# Point mutants of a nanobody designed against Ajs_0414

The target was Ajs_0414, a UPF0102 family protein from Pseudomonadota. Its site comprised one face of a helix, the proline-rich loop and strand that follow, and the C-terminal tail.

Target sequence: MGFLGKKVNGSAPARTTRAAGQAGEDRALAHLTAAGLALVERNYRTPGRGGGEIDLILRERDGTLVFVEVRSRGASAYGGAGGSIGVAKQRRIVFAAQHYLLRWPAPPPCRFDAVLIEGDRLQWLRGAFDAA

Starting nanobody (VHH) sequence: QVQLVESGGGLVQAGGSLRLSCAASGFPSITLAGAWFRRAPGKEREFVAAILLVTGDTYYTDSVKGRFTISRDHAKNTVSLQMNSLRPEDTAVYYCARRRGRSGVREPEKYDYWGQGTRVTVSA

This is the structural model for those sequences.
């Protein structure tokens, strides 16, 4: 670990996983806004520890809030970005959305979408899972 | 399809305890509050207890304070009611309910989703 700079082969390290994740979110946001959704907030996190987070929060023209999970996989990962969002992850996203909605006495309608990114492919899944 | 399924009802002697559980699934919208209401024979539904699902804030009708405890489990998406020191006047069909908003938690007309009810009978 102790090197300040140089790798044996003389090249800089690859970009971090965080930077790659932000690039995927930027692509998802561009796609969704091009489709007419308006950005409300990115990277919402519940207060405190052990809560949840939401990658993108957008609004449709009819006022529906859309909570979006962005999943991005390299071409060589498990053979793609396919695969459903697991129940535990869905519950954390729903928990974060419940917390976000506390700002209204009666919240607007909402839904949960996913954007799956694999290489140059992007797939937007409307209503990827239910609120409960 | 929305489902709220109550369990845990039954016959118990005065002074005894029961735990009601309400499992929820299939909601088209996020809910922010869960509650229990009850209906004694020949009477209207009355408020028993409510909980705000995110904050955990609880509300009780006066006659059950100190005896009943409402709780929630986010992982199982359940709301439960622990009923201790039961009295014959607690005899009723108990209904769980869920509400999209977080105000008016004591008002049955504000609740969007209702279970079918579970009977609790407390004998003298």
């Amino acid at each position: 670990m102790g090197f300040l700079g140089k790798k044996v082969n003389g090249s800089a390290p690859a970009r971090t996983t965080r930077a790659a994740g932000q690039a995927g979110e930027d692509r998802a946001l561009a796609h969704l806004t091009a489709a007419g959704l308006a950005l409300v907030e990115r990277n919402y996190r519940t207060p405190g520890r052990g809560g949840g987070e939401i990658d993108l929060i957008l609004r449709e023209r009819d006022g529906t809030l859309v909570f979006v999970e962005v999943r991005s996989r390299g071409a060589s990962a498990y053979g793609g970005a396919g695969g459903s969002i697991g129940v535990a992850k869905q519950r954390r996203i729903v928990f974060a959305a419940q917390h976000y909605l506390l700002r209204w006495p009666a919240p607007p309608p909402c839904r949960f979408d996913a954007v799956l990114i694999e290489g140059d492919r992007l797939q937007w899944l409307r209503g990827a899972f239910d609120a409960a | 399809q929305v489902q709220l399924v109550e369990s845990g009802g039954g016959l118990v002697q005065a002074g005894g305890s029961l735990r009601l559980s309400c499992a929820a699934s299939g909601f088209p919208s996020i809910t922010l509050a869960g509650a229990w209401f009850r209906r004694a024979p020949g009477k209207e539904r009355e408020f028993v207890a409510a909980i705000l699902l995110v904050t955990g804030d609880t509300y009780y009708t006066d006659s059950v304070k100190g005896r009943f405890t409402i709780s929630r489990d986010h992982a199982k998406n359940t709301v439960s009611l622990q009923m201790n020191s039961l009295r014959p006047e607690d005899t009723a069909v108990y209904y769980c309910a869920r509400r999209r908003g977080r105000s008016g938690v004591r008002e049955p007309e504000k609740y969007d989703y209702w279970g079918q009810g579970t009977r609790v009978t407390v004998s003298a």

All structures and outcomes came from computational prediction of the interface, with no assay behind them. Residues were numbered sequentially along each chain, not by an antibody scheme. Each mutant was made from and compared with the reference, meaning the best design so far, initially the starting nanobody.

## 1. V54T

The CDR2 mutation V54T was predicted to be very harmful. Val54 had rested against Gln98, His99 and Leu102 of the target helix, whereas the mutant could not be placed reliably. Threonine nearly matches valine in shape, so a hydroxyl in a nonpolar contact was the likely cause.

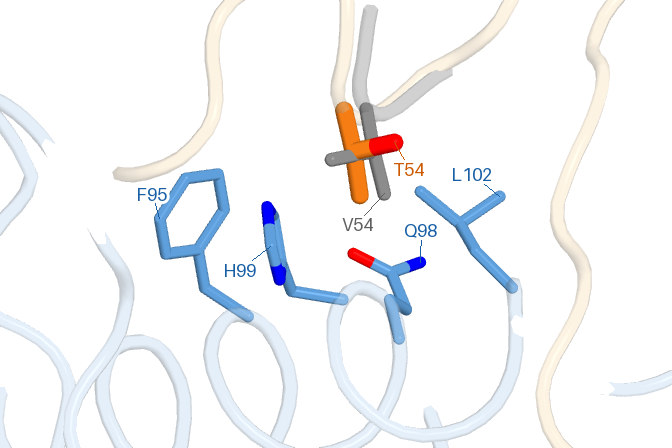
V54T beside target Phe95, Gln98, His99 and Leu102, with the old side chain gray, the new one orange and target residues blue. In every panel, a dashed line is a polar contact in that particular model; the text goes by what most predictions agree on, which may be fewer bonds.

## 2. F27N

With F27N in CDR1, the nanobody was predicted to bind more weakly. Phe27 had lain against Ala132 in the target's tail, and the mutant's position was uncertain. A small, polar amide probably substituted poorly for the hydrophobic ring.

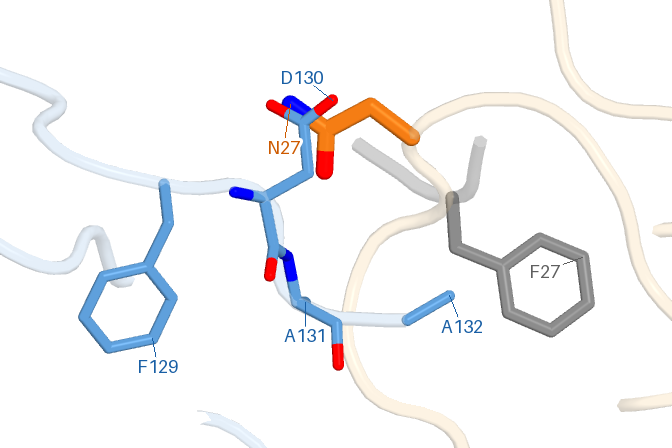
F27N laid onto the reference pose, with target Phe129, Asp130, Ala131 and Ala132.

## 3. T31F

T31F, in CDR1, gave a far poorer predicted binder. The backbone of Thr31 had hydrogen-bonded to target Gln98, but no dependable complex emerged with phenylalanine. The bulky ring may have disturbed the loop's shape.

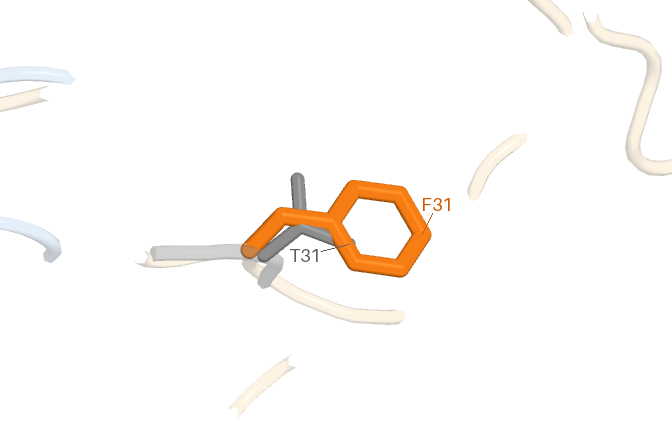
T31F, with no target residue near enough to be drawn.

## 4. T31Q

The predicted effect of T31Q was negative. The mutant's placement was unreliable, leaving the fate of the bond to target Gln98 unknown. Both replacements were larger than threonine, suggesting that a compact residue suited this part of CDR1.

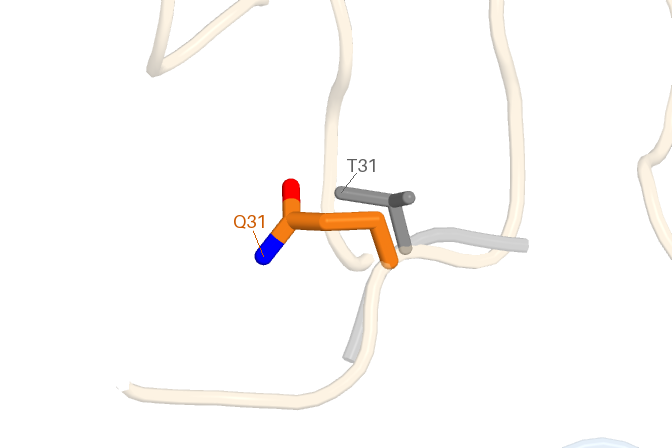
T31Q, with no target residue within drawing range.

## 5. G101A

G101A, in CDR3, was predicted to be helpful and became the reference. Gly101 had only grazed target Pro105 and Pro107, whereas alanine settled against Ala106 between them. Binder Leu32 also gained contact with target Leu101. The methyl group plausibly added nonpolar surface while restraining the loop.

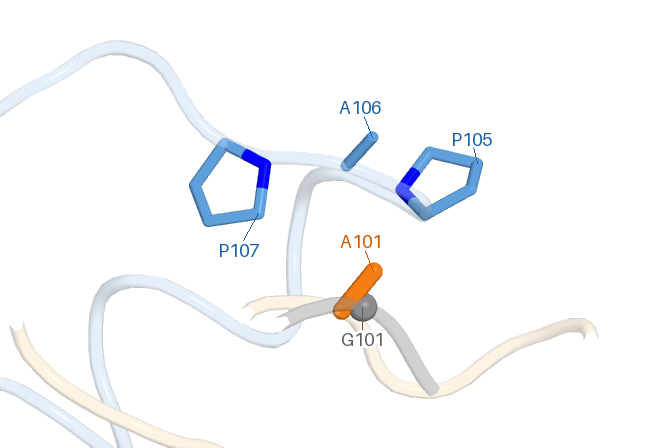
G101A beside target Pro105, Ala106 and Pro107.

## 6. F27M

F27M was predicted to be harmless but offered no clear gain, so the reference was unchanged. Like Phe27, methionine contacted target Ala132 and made a backbone hydrogen bond with Ala131; it added another with Ala132. Hydrophobic character apparently mattered more than aromaticity.

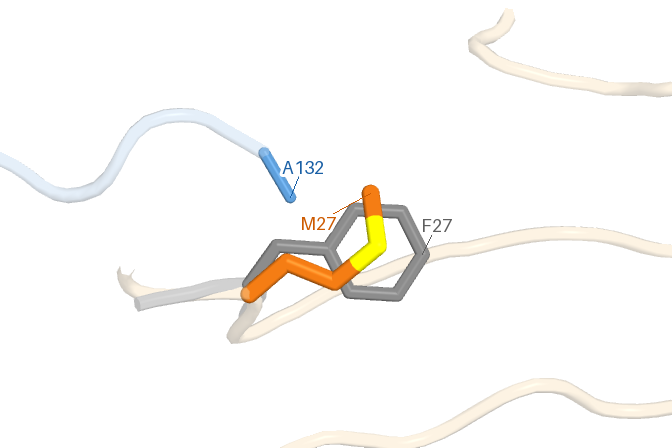
F27M beside target Ala132.

## 7. G26L

The CDR1 mutant G26L was a poorer predicted binder. Gly26 had sat at the fringe of target Asp130 and Ala132, and leucine pressed against Asp130. A hydrophobic group may have been ill suited beside that carboxylate, or the loop may have needed glycine's flexibility.

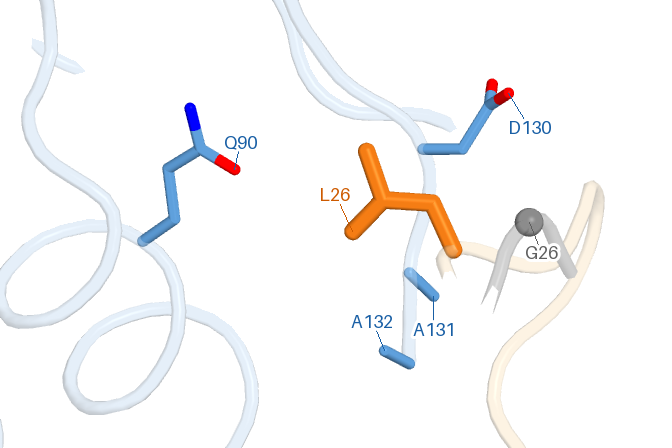
G26L with target Gln90, Asp130, Ala131 and Ala132.

## 8. S29T

With S29T in CDR1, the nanobody was predicted to bind more tightly, and the mutation was carried forward. Ser29 had merely brushed target Ala131. Threonine lay against Cys110 in the target strand and hydrogen-bonded to its backbone, perhaps because the added methyl helped orient the hydroxyl. Binder Gly26 gained a backbone hydrogen bond with target Ala132, while binder Arg102 lost its packing against target Leu102.

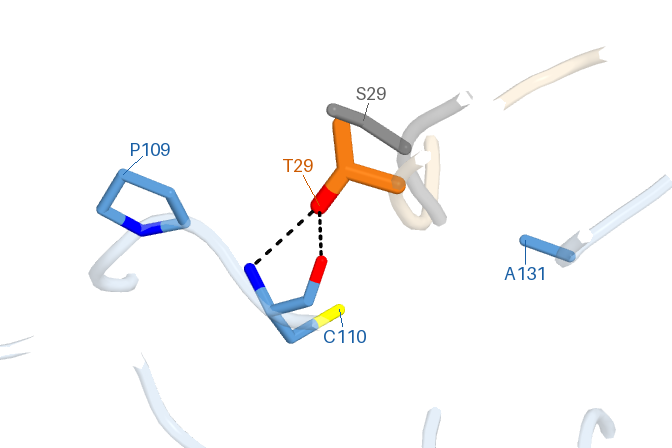
S29T with target Pro109, Cys110 and Ala131.

## 9. F27Y

F27Y had a strongly negative predicted effect. Tyrosine contacted target Asp130, giving up phenylalanine's contact with Ala132 and backbone bond with Ala131. The hydrogen bonds from binder Gly26 and Thr29 to target Ala132 and Cys110 also disappeared. Together with the asparagine and methionine results, this suggested that polar groups were poorly accommodated here.

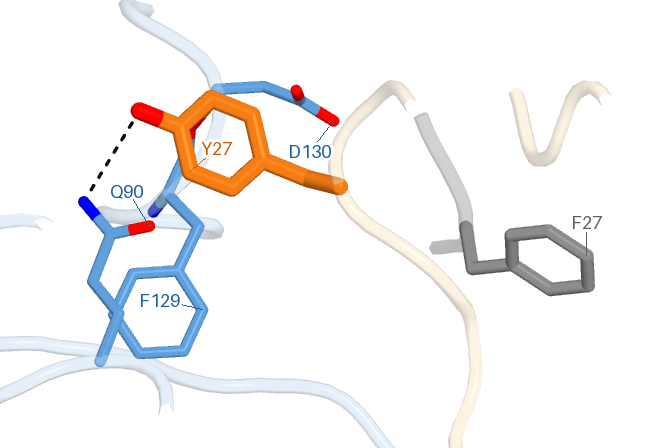
F27Y with the reference binder laid onto the new pose, showing target Gln90, Phe129 and Asp130.

## 10. L32W

L32W, in CDR1, was predicted to weaken binding greatly. Leu32 had fitted among target Gln98, Leu101 and Pro107, between helix and loop. The mutant had no trustworthy orientation on the target, possibly because the indole was too large for that space.

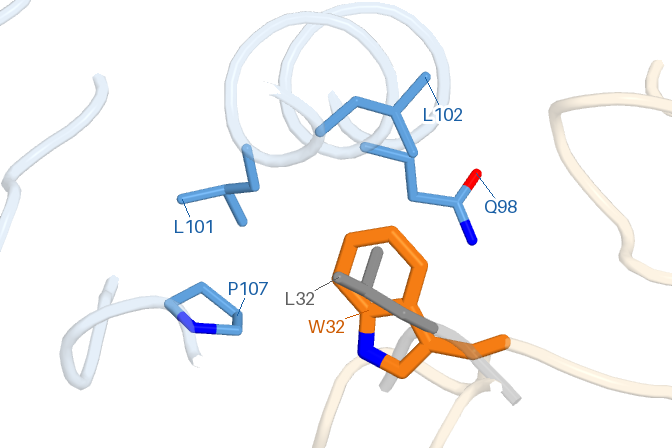
L32W with target Gln98, Leu101, Leu102 and Pro107.

## 11. L32Y

The L32Y mutant was a much poorer predicted binder. Tyrosine lost leucine's contact with target Gln98, kept Leu101 and Pro107, and reached Leu102, Pro105 and Ala106. It also hydrogen-bonded to the backbones of Leu101, Leu102 and Trp104, and further contacts formed elsewhere. However, binder Thr29 lost its bond to target Cys110, and binder Ile30 and Ala101 parted from target Ala97 and Ala106, respectively. The larger ring seemingly gained its contacts at the expense of the surrounding fit.

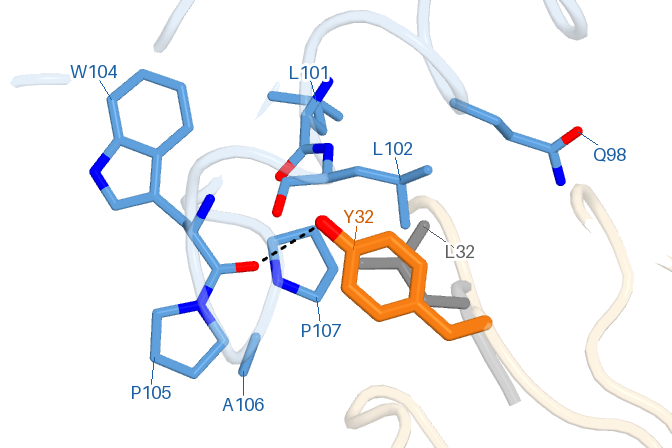
L32Y with target Gln98, Leu101, Leu102, Trp104, Pro105, Ala106 and Pro107.

## 12. R100W

In CDR3, R100W was predicted to be harmful. Arg100 had skimmed target Pro107 and Pro109, while tryptophan leaned on Ala106 and Pro107. Aromatic rings often pair well with proline, but binder Thr29 lost its hydrogen bond to target Cys110, which may have outweighed the gain.

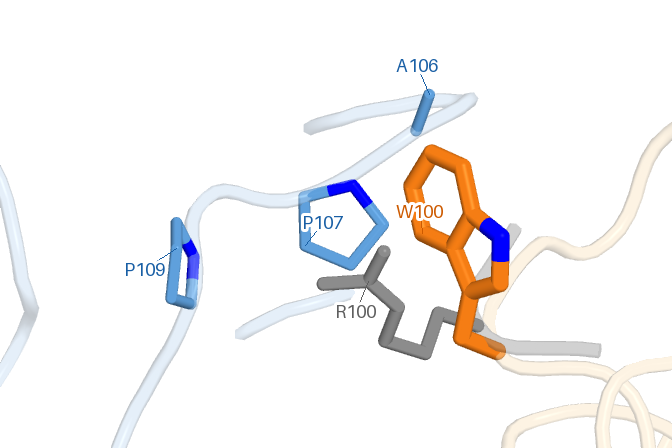
R100W beside target Ala106, Pro107 and Pro109.

## 13. I30M

The CDR1 mutant I30M was predicted to bind far more weakly. Ile30 had nestled among target Ala97, Gln98, Leu101, Cys110 and Phe112, bridging helix and strand. With methionine, the modelled complex was unreliable. Both residues are hydrophobic, so isoleucine's branched shape probably mattered.

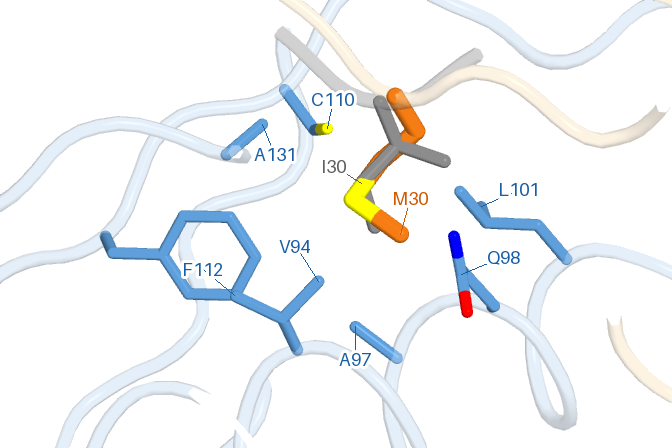
I30M with target Val94, Ala97, Gln98, Leu101, Cys110, Phe112 and Ala131.

## 14. L32K

For L32K, the predicted effect was large and negative. Leucine's contacts with target Gln98, Leu101 and Pro107 gave way to an ill-defined arrangement. Burying a charge in these mostly nonpolar surroundings was presumably costly.

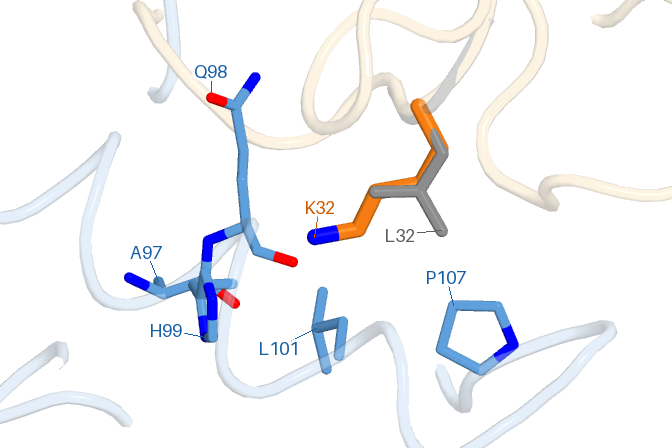
L32K laid onto the reference pose, with target Ala97, Gln98, His99, Leu101 and Pro107.

## 15. S103T

S103T, in CDR3, produced a better predicted binder, which became the reference. Serine and threonine alike made only glancing contact with target Pro105, so local contacts did not explain the result. Binder Arg100 gained a hydrogen bond to the backbone of target Pro107, while binder Leu32 lost contact with target Leu101. Threonine may have acted through loop shape.

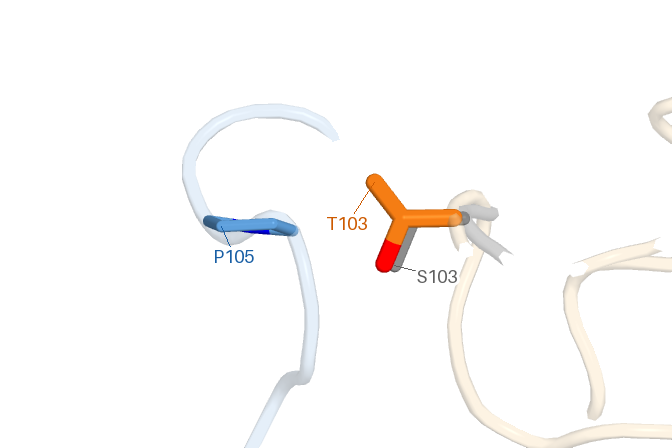
S103T beside target Pro105.

## 16. T55P

The CDR2 mutation T55P was predicted to be harmful. Thr55 had made no consistent target contact, and proline scarcely reached target Leu102. Binder Thr31 and Leu32 regained contacts with the helix, but Gly26 and Arg100 lost their hydrogen bonds, and Thr29 lost its packing against target Cys110. Proline's constrained backbone may have shifted how the nanobody sat.

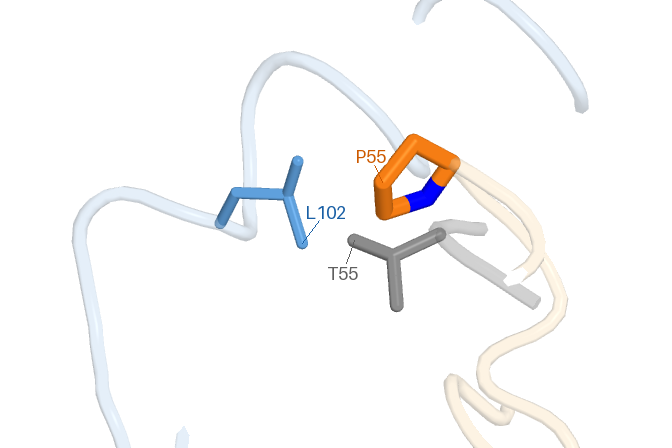
T55P beside target Leu102.

## 17. T55V

T55V had a positive predicted effect and was kept in the reference. Unlike threonine, valine rested against target Leu102, and binder Arg100 gained contact with target Pro109. Exchanging a hydroxyl for a methyl probably extended the hydrophobic patch beside binder Val54 without proline's backbone constraint.

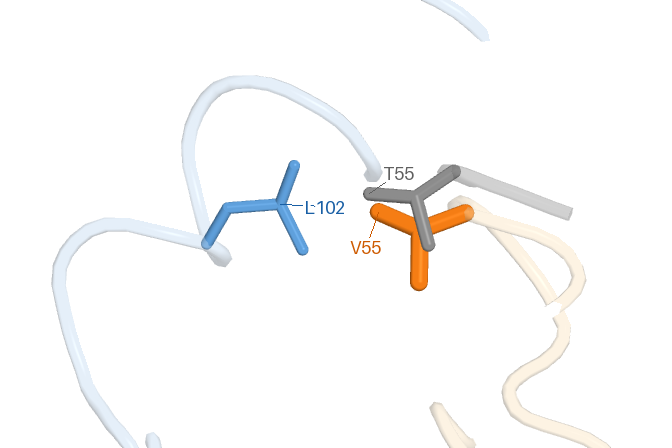
T55V beside target Leu102.

## 18. T103L

With T103L, the nanobody was predicted to bind more weakly, and threonine was retained. Leucine made fuller contact with target Pro105 than threonine had, so contacts did not account for the decline. Threonine's β-branching, absent from serine and leucine, may have supported the CDR3 conformation.

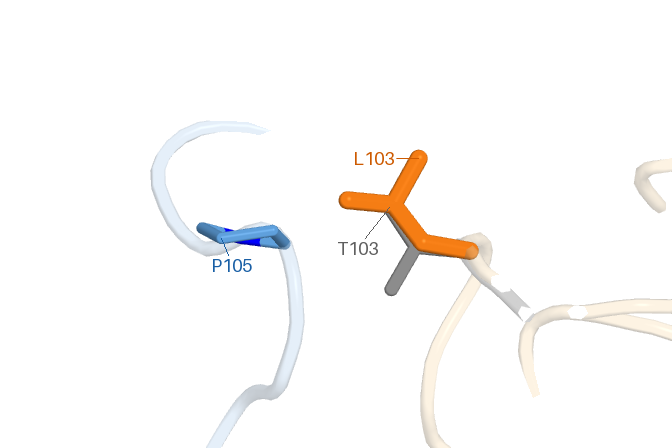
T103L beside target Pro105.

## Final design and target preferences

The best design carried S29T, T55V, G101A and S103T. It was a far better predicted binder than the starting nanobody, and its interface was modelled with confidence.

Final sequence: QVQLVESGGGLVQAGGSLRLSCAASGFPTITLAGAWFRRAPGKEREFVAAILLVVGDTYYTDSVKGRFTISRDHAKNTVSLQMNSLRPEDTAVYYCARRRARTGVREPEKYDYWGQGTRVTVSA

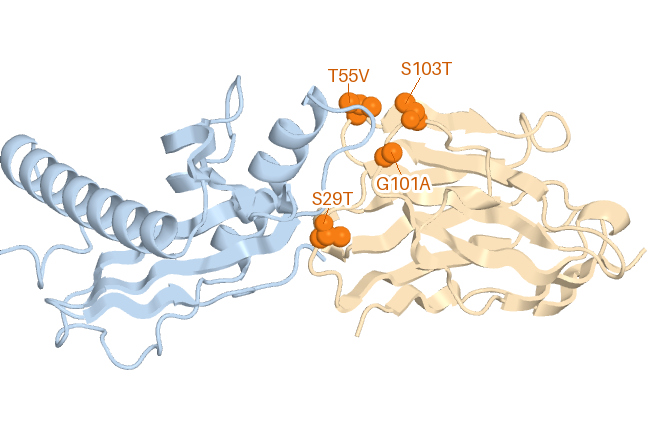
The whole final complex, with the target pale blue, the binder pale orange and side chains differing from the start as orange spheres.

Along the target helix and the adjoining loop and strand, the predictions favored branched aliphatic side chains. Binder Ile30 sat between helix and strand, Leu32 met target Pro107, and Val54 and Val55 covered target Leu102. At the tail, they favored backbone hydrogen bonds from binder positions 26 and 27, with glycine at the first and phenylalanine or methionine at the second. Threonine was preferred at position 29, where it engaged target Cys110, and at 31.

Against the proline-rich loop, the preferred CDR3 combined compact residues, Ala101 and Thr103, with Arg100 and Arg102 hydrogen-bonded to the target backbone, although Arg102 was never varied.

The predictions disfavored polar groups at binder positions 27 and 54, methionine at 30, lysine or large aromatics at 32, proline at 55, and bulkier replacements at 26, 31, 100 and 103. Overall, they favored small, methyl-sized adjustments around the existing hydrophobic contacts over large side chains, even when those touched more of the target.